# Mutational analysis of a nanobody against an RCK C-terminal domain-containing protein

The target was an RCK C-terminal domain-containing protein from Planctomycetota.

Target sequence: MSEIKESDLPSIGKKFTLELDSNDKLVIVIHFSGEREVFKFTKDSDEPISVTRLTDEEARQIGAILAGTYFQPVIEEKQKLMMKNVTMEWIKVTPDSLLANKKIEELDIRKMTGVSITTIIRGETVLPNPPPHEVIKPHDTIIIIGNNEQIKNFISTFDIKQPVENDRQ

Starting nanobody, numbered sequentially along the chain: QVQLQESGGGLVQPGGSLRLSCAASGFTFSLSIMSWVRQAPGEGREWVSSISYFSRLTYYADSVKGRFTIARDNVKNTLYLLMDSLKSDDTAVYYCARLNLLKNRYDSWGQGTQVTVSS

Modelled complex:
Amino acid sequence: MSEIKESDLPSIGKKFTLELDSNDKLVIVIHFSGEREVFKFTKDSDEPISVTRLTDEEARQIGAILAGTYFQPVIEEKQKLMMKNVTMEWIKVTPDSLLANKKIEELDIRKMTGVSITTIIRGETVLPNPPPHEVIKPHDTIIIIGNNEQIKNFISTFDIKQPVENDRQ
Amino acid sequence: QVQLQESGGGLVQPGGSLRLSCAASGFTFSLSIMSWVRQAPGEGREWVSSISYFSRLTYYADSVKGRFTIARDNVKNTLYLLMDSLKSDDTAVYYCARLNLLKNRYDSWGQGTQVTVSS
Repeated sequence: MSEIKESDLPSIGKKFTLELDSNDKLVIVIHFSGEREVFKFTKDSDEPISVTRLTDEEARQIGAILAGTYFQPVIEEKQKLMMKNVTMEWIKVTPDSLLANKKIEELDIRKMTGVSITTIIRGETVLPNPPPHEVIKPHDTIIIIGNNEQIKNFISTFDIKQPVENDRQ
Repeated sequence: QVQLQESGGGLVQPGGSLRLSCAASGFTFSLSIMSWVRQAPGEGREWVSSISYFSRLTYYADSVKGRFTIARDNVKNTLYLLMDSLKSDDTAVYYCARLNLLKNRYDSWGQGTQVTVSS
């Protein structure tokens, strides 16, 4: 079982460390600018062997791909990301939802809950890395990421009633 | 073995300019987050500026924003601090340092270079 460790980098941003099954480590630095740097370390060194810079948009797109937005493996259950400190959730936007017909920026989601929207799924269309002016519409499915407390706050703040209960399409 | 050597300090009048350099060896400089940290007499160390491996991700303490510029040359393995509009409270020993991302601390330091701004 892999574990994510979070820490602050004063004046730079936040750092997340994930130990992989290989015992290599990925260190993800989310800069206050919104850019990400992903460093790879081998198990035997505290010097990185590679680094990749991602814009905020690229990071959101990669996040959607990794979360199975475009392809889910043959194992038929939707995979929840089971991390000790990070959860991804699929949220169905019902017509009576407080999210419906609102711009992402109008909802102030990150300030109120700390949660980030990584993807909007709209019918057969997938909108990764939705911009702040994007409007959340009825029947959308949004993919959100946060820790367990942040997800609970999101659910409470926007009165979400059945985030994952349905296996119905 | 990690080695960092600062140079370029000196005595300058208020409003003047200096360019500090830090020669680096013994590690993969191009993959490292590097910082300038200063220490005034009788005080603790104060973070001044940081730069990612990618030169455009730069950060500054509020006290130096708009006056100092951090830069790096990954071919020469050299870190720079261009200091403009110097004030008397910029007087300190300036150190370049490597951030250890796994340990969350600076794990390598130079000997420092003295910057003195006197009126």

All structures and binding outcomes described here were computed predictions, and none was measured experimentally.

1. The first round introduced S52->Q and Y53->K into CDR2 of the starting nanobody. S52 had hydrogen-bonded to target E37, while Y53 had lain against target E37 and V51 and bonded to the backbone of target R53. The pair was predicted to be neutral, and the starting design remained the incumbent. Q52 rested on target H31 and E37, and K53 on target V51. New packing may have offset the lost hydrogen bonds.

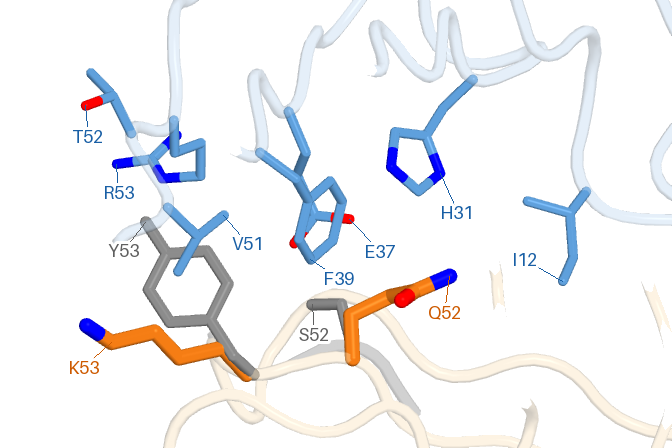
S52->Q and Y53->K near target H31, E37, V51 and R53, with old side chains in gray, new ones in orange and target residues in blue. These views use one predicted model apiece and draw its polar contacts as dashes; a bond that most other predictions lack is treated as absent in the text.

2. Y53->V replaced the same tyrosine, together with S55->P at a CDR2 position lacking any persistent target contact. The modelled interface improved, and this variant became the incumbent. V53 contacted target F39 and V51, whereas P55 made no lasting contact. Valine may have suited this hydrophobic patch, or proline may have stiffened the loop; the two effects were not separated.

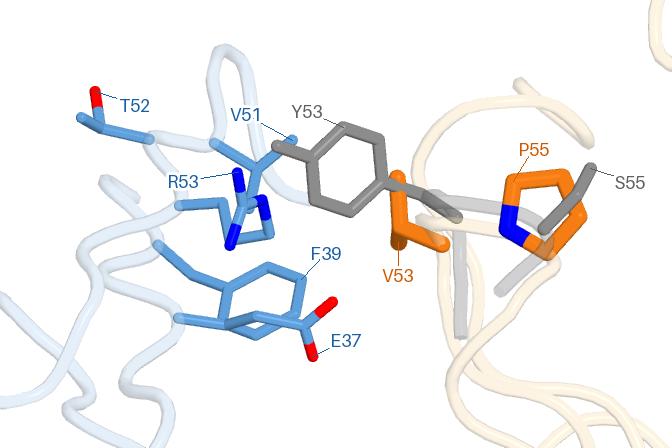
Y53->V and S55->P with target E37, F39, V51 and R53.

3. In CDR1, T28->H was combined with L31->W. T28 had only grazed target E47, while L31 had lain along target P48, I49, S50 and V51. The variant was predicted to bind more weakly and was discarded. H28 remained peripheral, and W31 kept all the leucine's contacts except target S50, perhaps because the bulkier ring fitted this strand less well.

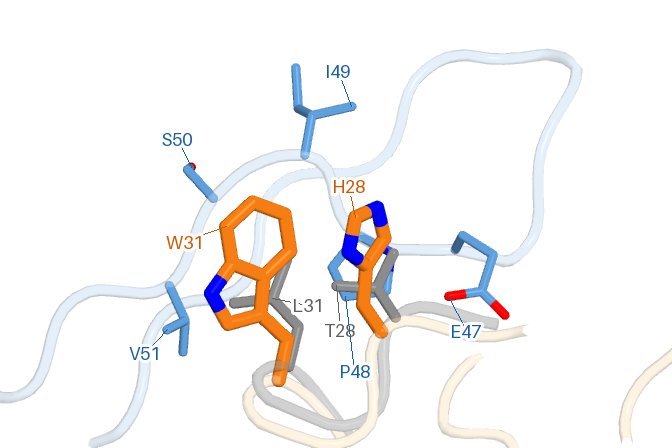
T28->H and L31->W beside target residues E47 to V51.

4. S32->Y changed a CDR1 residue with no stable target contact, and R56->H replaced a CDR2 arginine that had formed a salt bridge with target E35. Together they were expected to enhance affinity, and both were retained. Y32 leaned on target P48, while H56 packed against and hydrogen-bonded to target E35 and R53. The aromatic contact with proline may have helped, as may the removal of a positive charge near the target arginine.

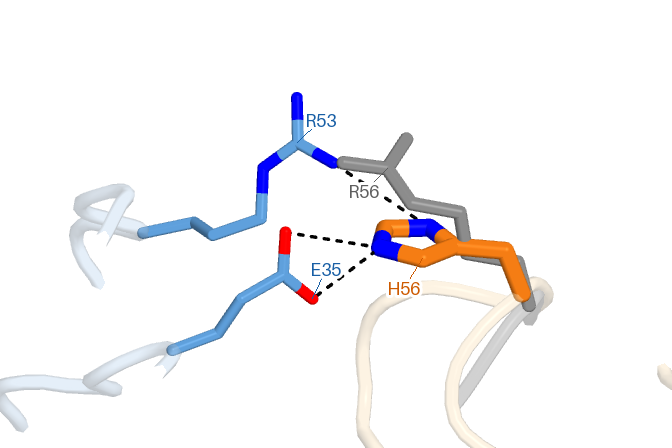
R56->H with target E35 and R53.

5. Y59->G in CDR2 accompanied N100->S in CDR3. Y59 had covered target S11, I12 and H31, hydrogen-bonding to the histidine, and N100 had bonded to target D46. The combination scored about level with the incumbent and was not adopted. G59 scarcely reached target S11, and S100 had no regular partner. New hydrogen bonds, from binder T28 to target E47 and from the binder F54 backbone to target E37, may have compensated.

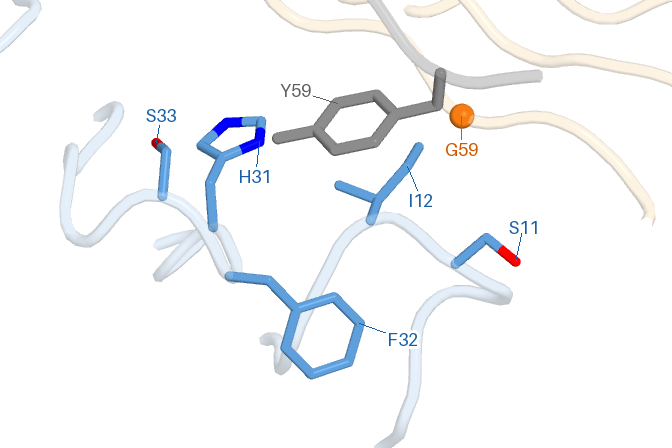
Y59->G with target S11, I12 and H31.

6. The single mutation F54->S removed a CDR2 ring that had rested on target E37, V51 and R53. It was predicted to be beneficial and was carried forward. S54 hydrogen-bonded to target E37 and R53, and backbone bonds formed from S54 to target E37 and from binder V53 to target R53. A small hydroxyl-bearing residue probably suited this charged pair better than a phenyl ring did.

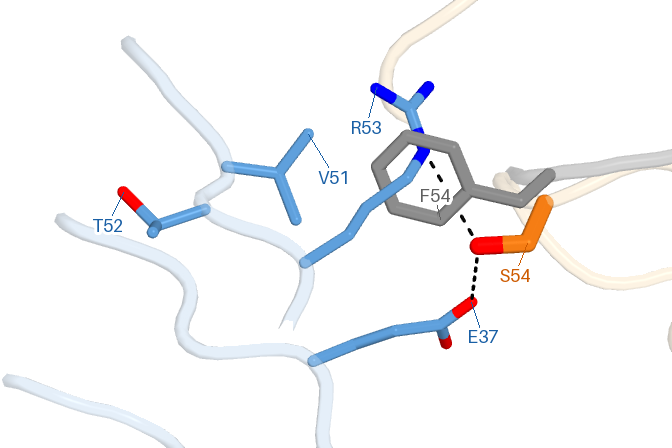
F54->S with target E37, V51 and R53.

7. This round paired V53->T with L57->F in CDR2. V53 had contacted target E37, F39 and V51, and L57 had contacted target H31 and E35. The variant scored below the incumbent and was set aside. T53 preserved the packing and added hydrogen bonds, F57 exchanged target H31 for S33, and binder S52 and S54 each lost a bond to target E37. Either mutation could have disturbed that polar network.

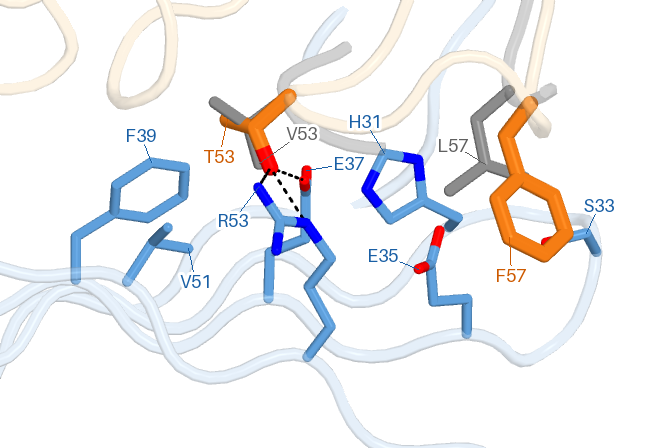
V53->T and L57->F among target H31, S33, E35, E37, F39 and V51.

8. V53->E altered the valine seated on target E37, F39 and V51, while K103->Y replaced the CDR3 lysine that had formed a salt bridge with target D46. The pair was predicted to be strongly deleterious and was rejected. E53 placed a negative charge beside target E37, which lost its bonds to binder S54, and Y103 merely packed against target D46. Repulsion and the missing salt bridge were both plausible causes.

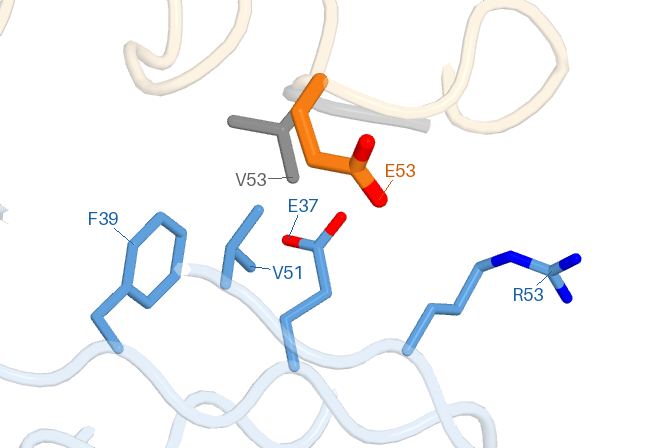
V53->E with target E37, F39, V51 and R53.

9. Y59->L was tested with N104->G in CDR3. The tyrosine had engaged target S11, I12 and H31, and the asparagine had hydrogen-bonded to target K15. The modelled interface deteriorated sharply, so the incumbent stood. L59 retained target S11 and I12 but lost H31, and G104 only brushed target K15. The loss of polar contacts, or added loop flexibility from glycine, may have been responsible.

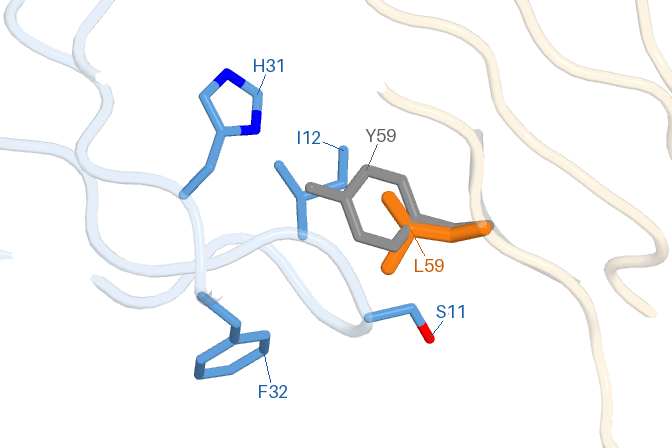
Y59->L with target S11, I12 and H31.

10. N104->D changed only the asparagine bonded to target K15. Predicted binding was essentially unchanged, and N104 was kept. D104 formed a salt bridge with the same lysine, a gain perhaps cancelled by the cost of drawing a charged group out of water.

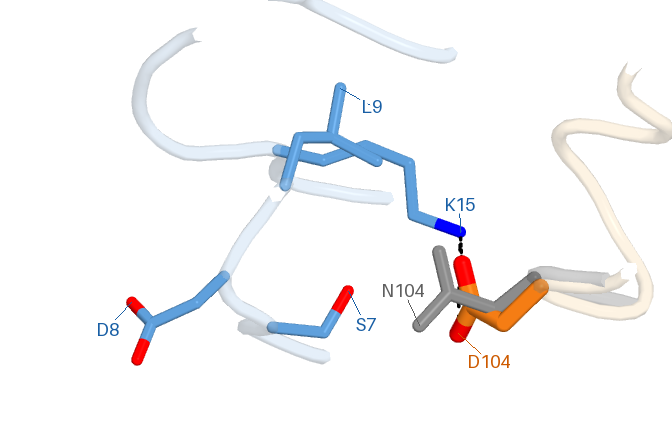
N104->D with target S7, D8, L9 and K15.

11. S52->R replaced the CDR2 serine that had hydrogen-bonded to target E37. The mutation was expected to reduce affinity greatly and was dropped. R52 nevertheless formed a salt bridge with target E37 and reached target I12 and V29, bonding to their backbones. These contacts did not explain the result, although so long a side chain may have been difficult to accommodate.

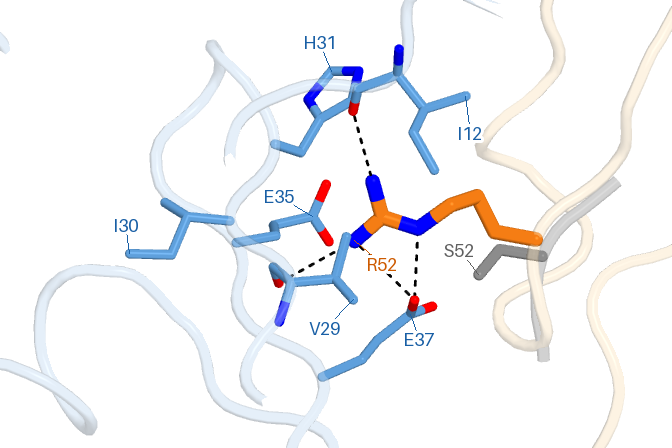
S52->R with target I12, V29, H31 and E37.

12. In CDR3, L102->I modified a residue lying against target K25, F41 and D46. The change was predicted to be neutral and was not retained. I102 still touched target F41 and D46, suggesting that the lost contact with target K25 mattered little.

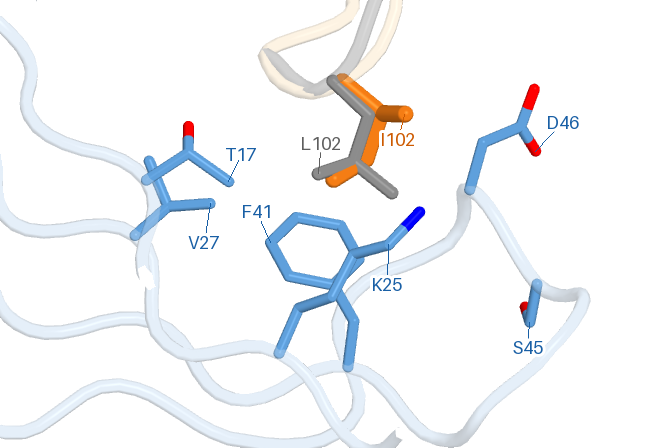
L102->I with target K25, F41 and D46.

13. V53->A shortened the side chain that had spanned target E37, F39 and V51. This variant was predicted to bind more weakly, and valine stayed. Of these residues, A53 packed against F39 alone, although its backbone bonded to target E37. Binder S52 and S54 also each lost a hydrogen bond, so valine probably both filled the patch and positioned its neighbours.

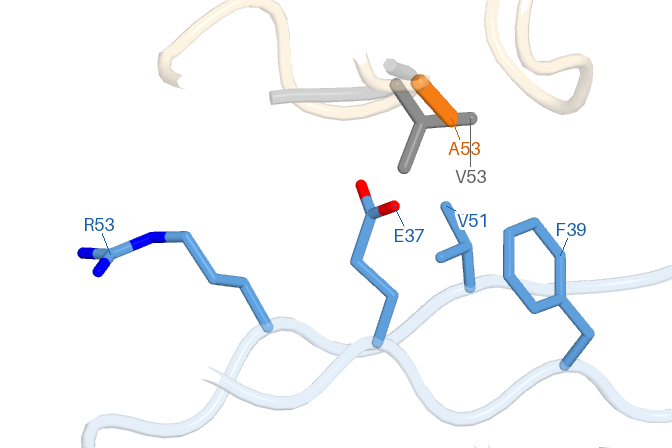
V53->A with target E37, F39 and V51.

14. Y59->Q exchanged the ring on target S11, I12 and H31 for an amide. It scored below the incumbent and was not kept. Q59 maintained contact with target S11 and I12 and bonded to the S11 backbone, but lost target H31. That loss may have mattered, although glycine had also given up H31 without a net penalty, in an earlier background and alongside N100->S.

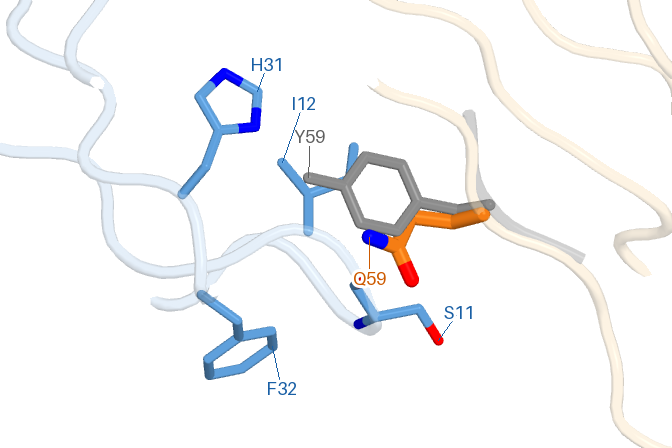
Y59->Q with target S11, I12, H31 and F32.

15. V53->H and L57->T were introduced together, where valine had met target E37, F39 and V51 and leucine had met target H31 and E35. The pair was predicted to be deleterious, leaving the incumbent in place. H53 bonded to target E37 but lost target F39, while T57 stayed on target H31 and bonded to E35. The new bonds may not have repaid the lost packing and the bonds that binder S52 and S54 gave up to target E37.

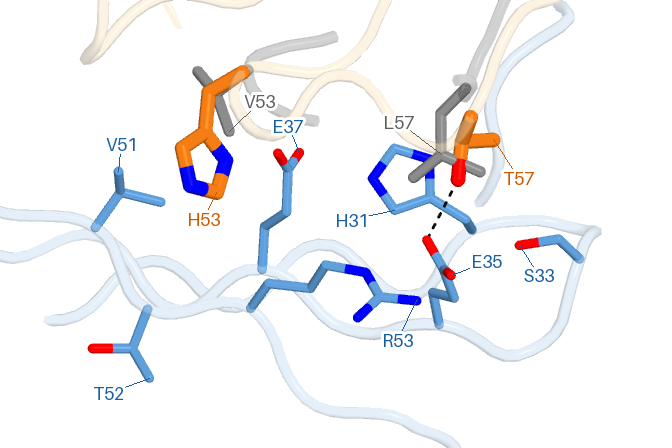
V53->H and L57->T among target H31, E35, E37, V51 and R53.

16. N104->T placed a hydroxyl where the CDR3 amide had bonded to target K15. No appreciable change in affinity was expected, and the incumbent was retained. T104 also hydrogen-bonded to that lysine, suggesting that several small polar residues could serve here.

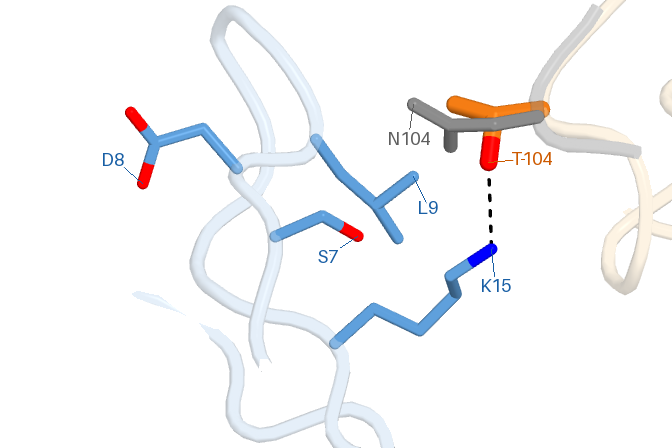
N104->T with target S7, D8, L9 and K15.

The best design was the incumbent established in round 6, carrying S32->Y, Y53->V, F54->S, S55->P and R56->H. It was predicted to bind far more tightly than the starting nanobody, and its interface was modelled with confidence.

Final nanobody: QVQLQESGGGLVQPGGSLRLSCAASGFTFSLYIMSWVRQAPGEGREWVSSISVSPHLTYYADSVKGRFTIARDNVKNTLYLLMDSLKSDDTAVYYCARLNLLKNRYDSWGQGTQVTVSS

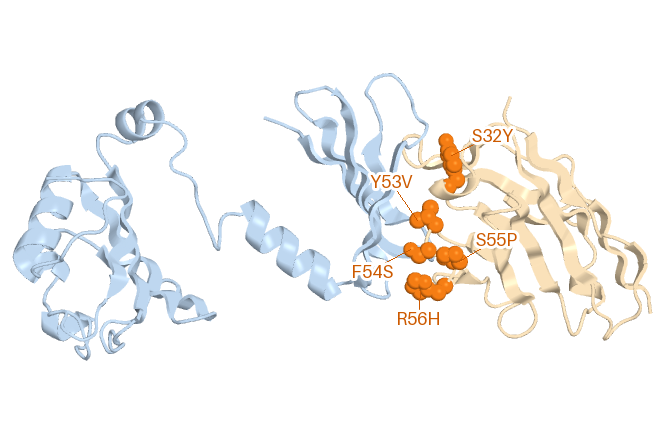
The final complex, with the target in pale blue, the binder in pale orange and side chains that differ from the start as orange spheres.

Overall, the predictions favored compact side chains in CDR2: serines at binder positions 52 and 54 to hydrogen-bond with target E37, and valine at 53 to cover target F39 and V51. Binder H56 and L57 met target E35, and Y59 covered target S11, I12 and H31, though the evidence for needing that tyrosine was mixed. In CDR1, L31 and Y32 packed around target P48. Binder Y32, P55 and H56 were supported only as members of paired mutations.

In CDR3, the favored design placed hydrophobic residues at 101 and 102 against target F39 and F41, set N100 and K103 against target D46, and offered target K15 a small polar residue at 104. The predictions disfavored arginine at binder position 52, alanine at 53 and glutamine at 59. Less certainly, because these mutations came in pairs, they argued against tryptophan at 31, polar or acidic replacements for V53, substitution of L57 or K103, and leucine at 59 combined with glycine at 104.